The target is pseudoazurin from Pseudomonadota: MKLSRQILFATSITLAAIIVPRFATAAEHIVEMRNKDDAGNTMVFQPGFVKVEAGDTVKFVPTDKSHNAESVREVWPEGVAPVKGGFSKEVVFNAEKEGLYVLKCAPHYGMGMVVLVQVGKPVNLDQIKEYKATGLAKKRLDGEIAKVVQ

The starting design is a helical minibinder of 69 residues: SFLYAKLKNYMKWLRKELEEDPEEAREAVEEIIEDAKEILEEYKGDPEEYEEGKENLREFEEFAKKLEA

The site is made almost entirely of target loops. It offers nonpolar surface at Met43, Phe87, Ala106, Pro107 and Met111, interspersed with polar groups such as Asn35, Ser66, Ser88 and His108 and the positive charges of Lys65 and Lys84. The binder meets it with helices 1 and 2.

All the structures here are computed, and whether a change strengthens or weakens binding is a prediction that no experiment has checked. Each step makes one substitution in the best design so far, which I call the reference, and is ranked against it.

Step 1 is F2M, at the start of helix 1, where the binder's Phe2 rests against target Asn35, Thr42 and Met43. The substitution is predicted to be tolerated, with no real gain, so the reference stays. Met2 keeps only the Met43 contact, while binder Asp35 picks up a hydrogen bond to target Ser66. A flexible nonpolar chain apparently serves about as well as a ring here.

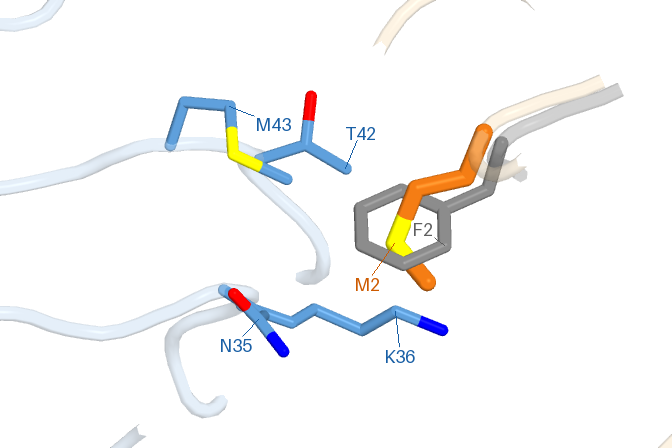
F2M beside target Asn35, Lys36, Thr42 and Met43, with the old side chain in gray, the new one in orange and target residues in blue. Each close-up shows one of several predicted models, with close polar atoms joined by dashes; only those that persist from model to model count as bonds in the text.

Step 2, K6Q, moves one turn along the helix. Binder Lys6 hydrogen-bonds to target Asn35 and lies against Met43. The variant ranks higher and becomes the reference. Gln6 trades those contacts for a hydrogen bond to target His108, and binder Phe2 loses touch with target Thr42. The new bond may help, but so may removing a positive charge from a partly nonpolar patch, and this comparison cannot separate the two.

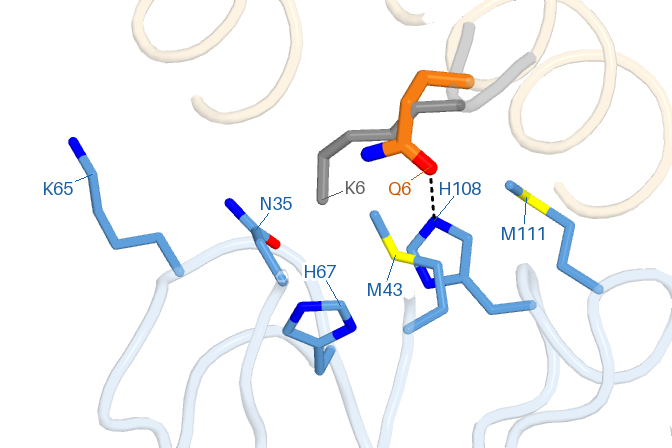
K6Q among target residues including Asn35, Met43, His108 and Met111.

In step 3 the substitution is E68L, in helix 3, where Glu68 has no lasting contact with the target. Predicted affinity is essentially unchanged, and Glu68 is kept. Leucine does not engage the target either, so the added nonpolar surface presumably has nothing across the interface to bury itself against.

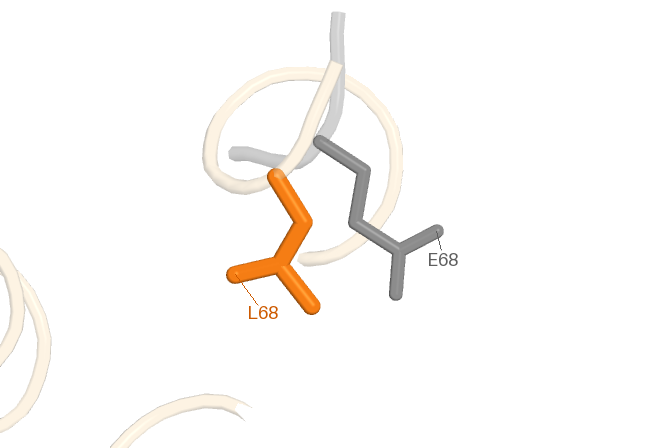
E68L, with no target residue near enough to be drawn.

Step 4 tries E34M in helix 2, where Glu34 only grazes target Lys65. It ranks level with the reference and is not carried forward. Met34 finds no consistent partner, which suggests that the glutamate's glancing approach to the lysine contributes little.

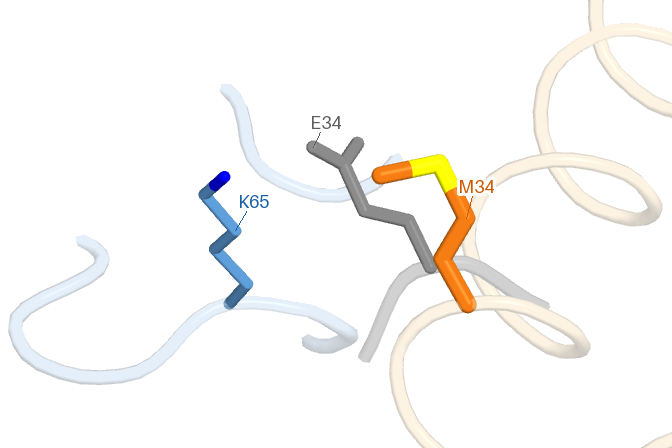
E34M next to target Lys65.

Step 5 is N9L, at a helix 1 position where asparagine leans on target Met111. This is computed to be neutral, so Asn9 remains. Leu9 sits against the same methionine, while binder Glu31 loses its hydrogen bond to target Ser88. Leucine is a natural partner for methionine, but any benefit may be small or offset by the lost bond.

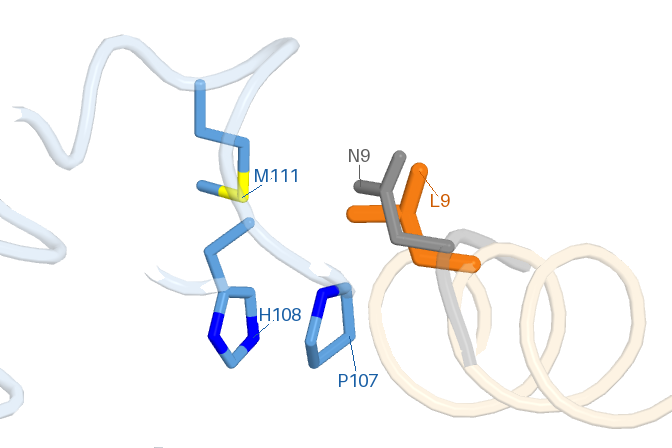
N9L with target Pro107, His108 and Met111.

Step 6, E34R, reverses the charge of the binder glutamate that skims target Lys65. The ranking hardly moves, and the reference is unchanged. Arg34 puts a positive charge near the lysine, which would ordinarily be repulsive. Since acidic, nonpolar and basic residues all fare alike, position 34 is probably exposed enough for water to screen the charges.

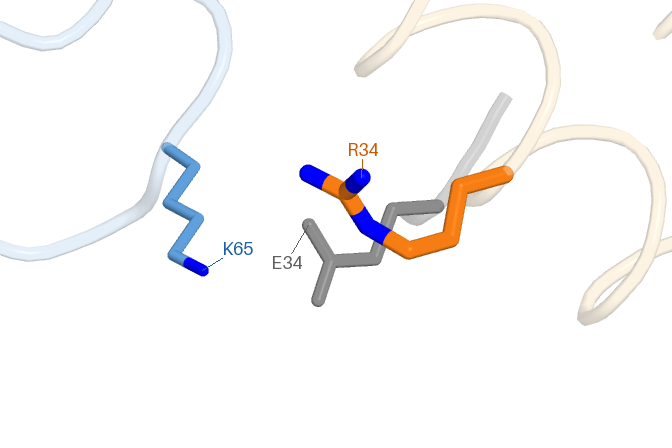
E34R alongside target Lys65.

Step 7 makes I32V in helix 2, where Ile32 is one of the binder residues surrounding target Phe87. Valine is predicted to be tolerated but offers no advantage, and Ile32 stays. Val32 still reaches the ring, although binder Glu24 no longer lies against it. Both side chains are nonpolar and branched at the beta carbon, so valine likely preserves the part of the contact that matters.

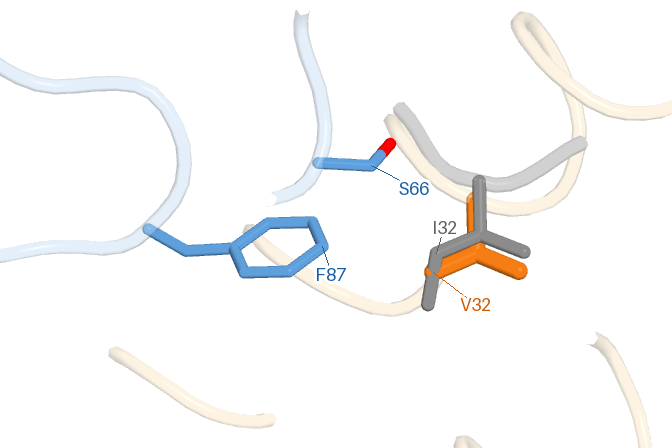
I32V near target Ser66 and Phe87.

Step 8 is W13S in helix 1. The binder's Trp13 spans target Phe87, Ala106 and Pro107. Predicted affinity is far lower, and tryptophan is retained. The serine variant cannot be placed reliably on the target, so its contacts are unknown. The likely explanation is that the broad indole ring covers nonpolar surface on two target loops at once, which a small polar side chain cannot do.

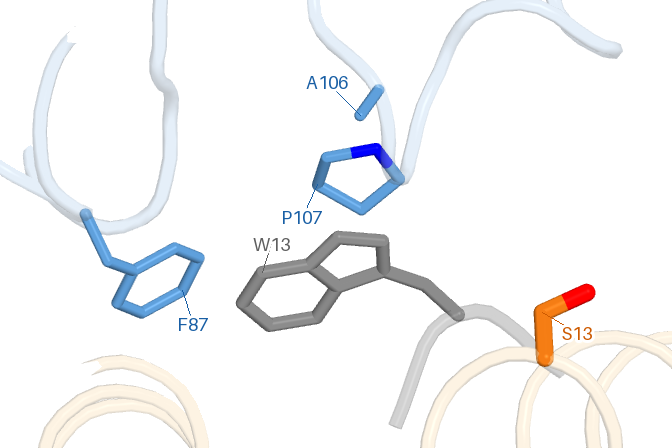
W13S, with the variant laid onto the reference's pose, beside target Phe87, Ala106 and Pro107.

Step 9 brings in E24M. In helix 2, Glu24 lies along target Gly86 and Phe87 and hydrogen-bonds to the Phe87 backbone. The two designs rank about equally, leaving the reference in place. Met24 gives up that bond and contacts target Asn68 and Phe87. Elsewhere, binder Asp21 replaces Glu20 in a salt bridge to target Lys84, and binder Tyr10 loses a hydrogen bond to target His108. These gains and losses plausibly cancel.

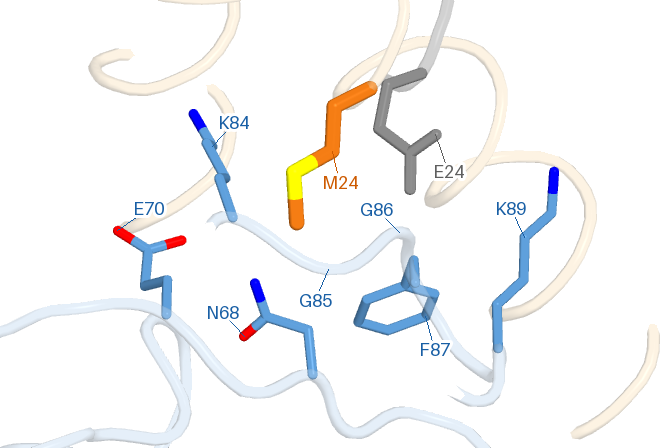
E24M amid target residues including Asn68, Lys84, Gly86 and Phe87.

Step 10 is E17D, in helix 1, where Glu17 forms a salt bridge with target Lys84. The substitution is computed to be unfavorable and is dropped. No dependable bound arrangement emerges for this variant, so the reason is uncertain. Aspartate has the same charge but is one methylene shorter, which suggests that reaching the lysine matters as well as being negative.

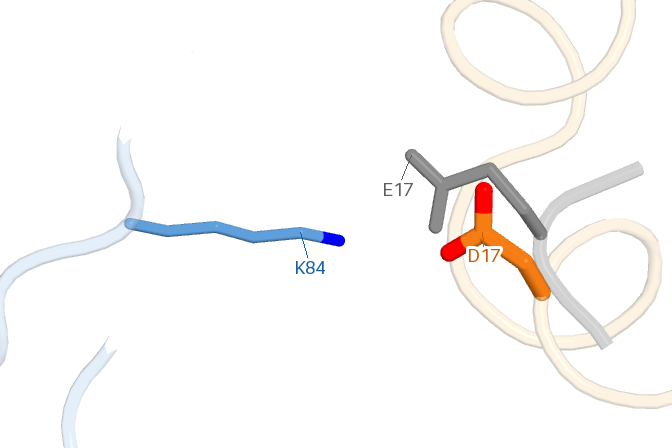
E17D with target Lys84.

For step 11, Y43R replaces a helix 2 tyrosine that has no persistent contact with the target. Predicted affinity is higher, and the reference now carries K6Q/Y43R. Arg43 does not engage the target either, so the contacts do not explain the result. An effect on the binder's own fold or charge distribution is possible.

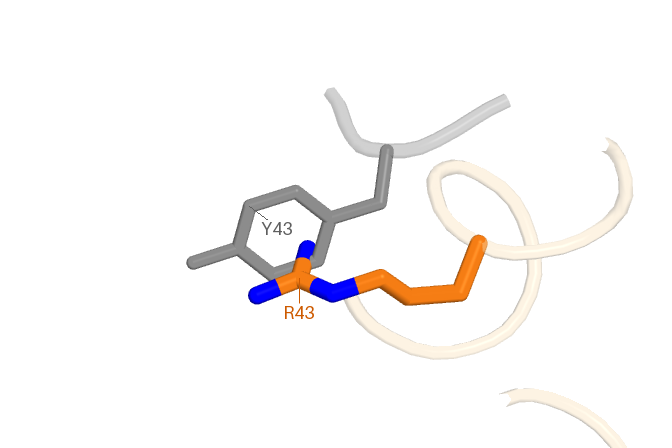
Y43R, with no target residue within drawing distance.

Step 12, Q6K, puts the starting residue back into this new background. Binder Gln6 currently hydrogen-bonds to target His108 and touches Met111. Lysine ranks lower, so Gln6 is kept. Lys6 regains its bond to target Asn35 and rests against Met43 and His108, while binder Tyr10 gains a hydrogen bond to the backbone of target Ser66. The result agrees with step 2, and suggests that these contacts do not repay the cost of holding a charge in a partly sheltered spot.

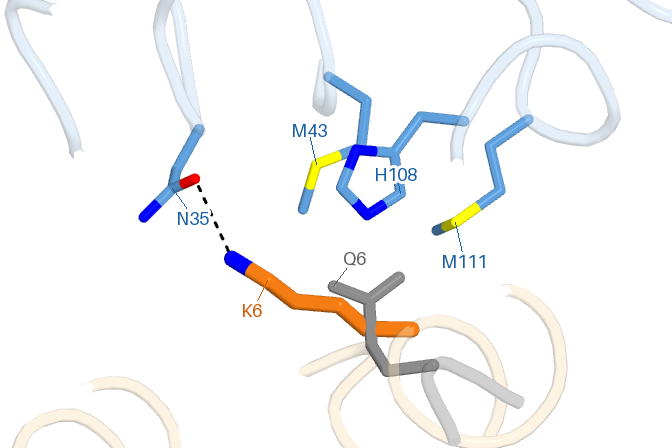
Q6K with target Asn35, Met43, His108 and Met111.

Step 13 is Y10D, in the middle of helix 1, where Tyr10 nestles among target Ser66, Phe87, Pro107 and His108. It is predicted to be severely damaging, and the reference stands. Asp10 hydrogen-bonds to His108 but makes none of the ring's packing contacts, and the binder shifts on the target. The bond from binder Gln6 to target His108 disappears, as does the salt bridge from binder Glu20 to target Lys84. The ring seems to fill the space between loops and help seat the whole helix.

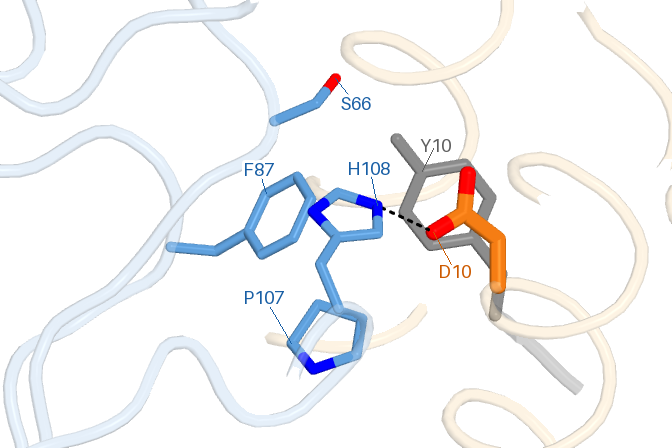
Y10D among target Ser66, Phe87, Pro107 and His108.

Step 14 applies F2M to the current reference, in which Phe2 contacts only target Met43. Predicted affinity stays about the same, and Phe2 is retained. Met2 merely brushes target Met111, and binder Gln6 loses its hydrogen bond to target His108. As in step 1, position 2 looks permissive, and the glutamine's bond appears to be worth little by itself.

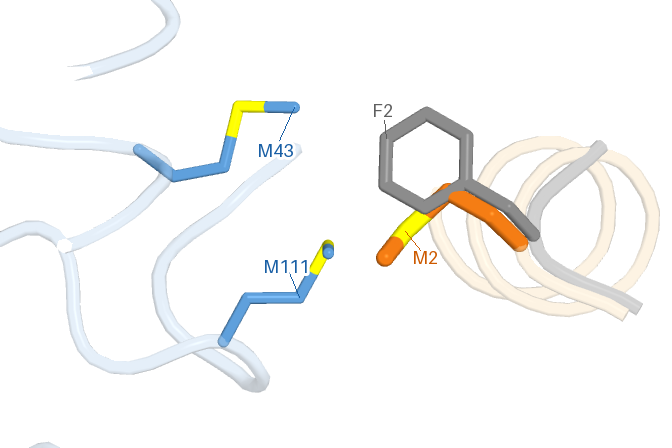
F2M beside target Met43 and Met111.

Step 15 tests A5N in helix 1, where Ala5 makes no regular contact with the target. The change is computed to be neutral and is not adopted. Asn5 finds no partner either, so in this background the larger, polar side chain probably just faces solvent.

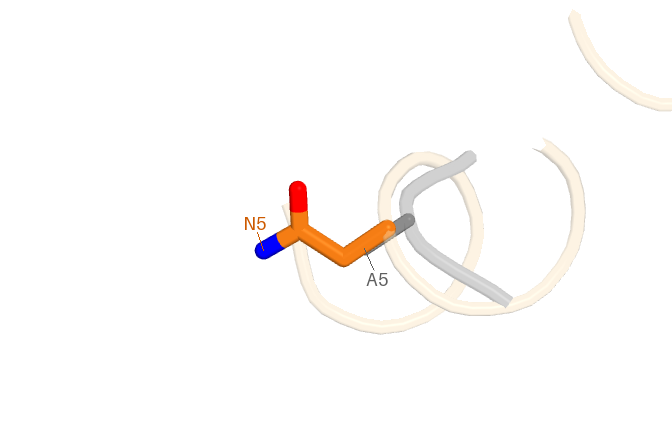
A5N, with no target residue close enough to appear.

Step 16 is Q6L, replacing the binder glutamine that hydrogen-bonds to target His108 and lies against Met111. Leucine is predicted to be advantageous and joins Arg43 in the reference. Leu6 keeps the Met111 contact without the hydrogen bond, and binder Asn9 now also reaches target Gly110. At position 6, leucine thus ranks above glutamine, and glutamine above lysine. The simplest reading is that this methionine-lined patch prefers an uncharged neighbor, and a nonpolar one most of all.

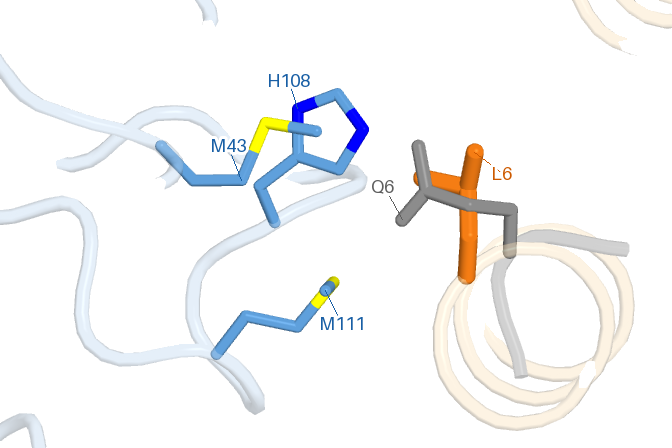
Q6L with target Met43, His108 and Met111.

Step 17 makes A5N in the Leu6 background, where Ala5 now lightly touches target Met111. The variant ranks higher and takes over as the reference. Asn5 has only the same marginal contact, so the interface shows no clear cause. The background differs from that of step 15 only at neighboring position 6, which hints that the effect of asparagine depends on its local surroundings.

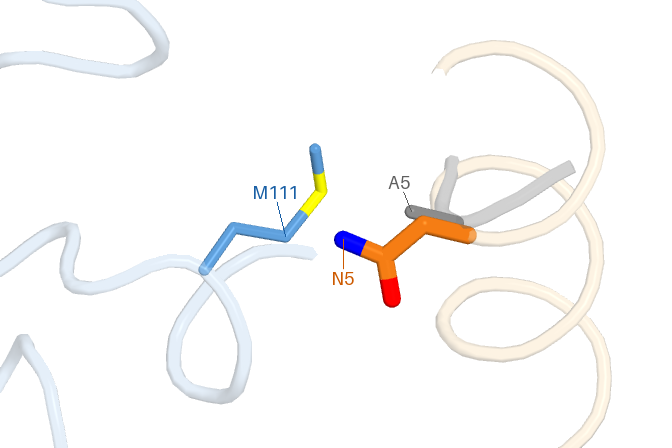
A5N next to target Met111.

Step 18 tries Y10D in this reference, where Tyr10 sits against target Phe87, Pro107 and His108 and also hydrogen-bonds to the histidine. Predicted affinity is lower, and Tyr10 stays. Asp10 keeps a bond to His108 but loses the packing. Binder Leu6 gains contact with target Met43 and His108, and binder Glu31 gains a backbone hydrogen bond with target Ser66 while leaving Lys65. Binder Asn9 parts from target Gly110, and binder Asp35 loses its bond to target Ser66. The penalty is less severe than in step 13, perhaps because Leu6 partly compensates, but aspartate again seems unable to stand in for the ring.

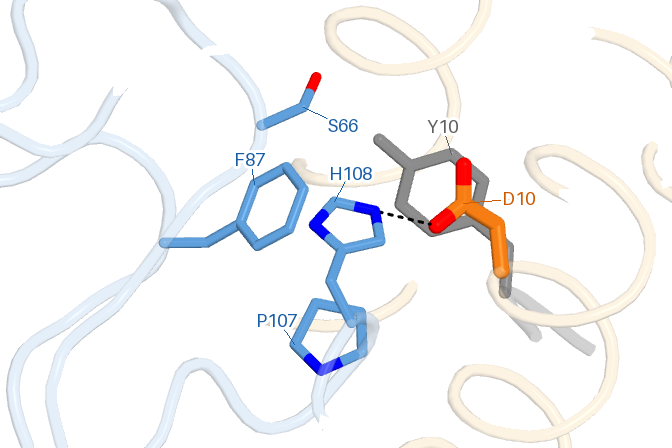
Y10D beside target Ser66, Phe87, Pro107 and His108.

The best design overall is the one from step 17, which is A5N/K6L/Y43R relative to the start. It ranks far higher than the starting design, and its interface is predicted with confidence.

Its sequence is: SFLYNLLKNYMKWLRKELEEDPEEAREAVEEIIEDAKEILEERKGDPEEYEEGKENLREFEEFAKKLEA

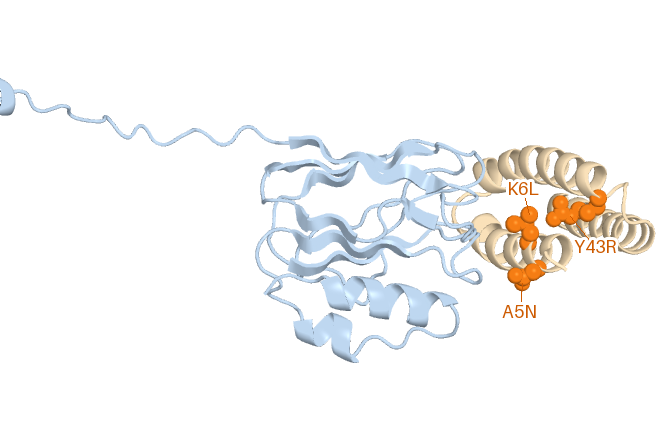
The whole final complex, with the target in pale blue, the binder in pale orange and the side chains of A5N/K6L/Y43R as orange spheres.

For a binder to this site, the predictions favor above all large aromatic side chains at positions 10 and 13. Tyr10 and Trp13 together cover target Phe87 and the stretch from Ala106 to His108, while binder Ala28, Glu31 and Ile32 help enclose Phe87 from helix 2. Next to target Met111, binder position 6 does best with a nonpolar residue, leucine being the top choice of those tried. Acidic binder residues meet the target's lysines, with Glu17 and Glu20 at Lys84 and Asp35 at Lys65. Of these, only position 17 is tested directly, and it favors the reach of glutamate.

The predictions argue against small polar or acidic replacements for the two aromatics, a shorter acid at binder position 17 and lysine at position 6. Binder positions 2, 9, 24, 32, 34 and 68 accept the substitutions tried without benefiting, so extra hydrophobicity is no general route to higher predicted affinity. Arg43 and, alongside Leu6, Asn5 are favored in this scaffold, but with no contact to account for them they are the least safe choices to transfer to another binder.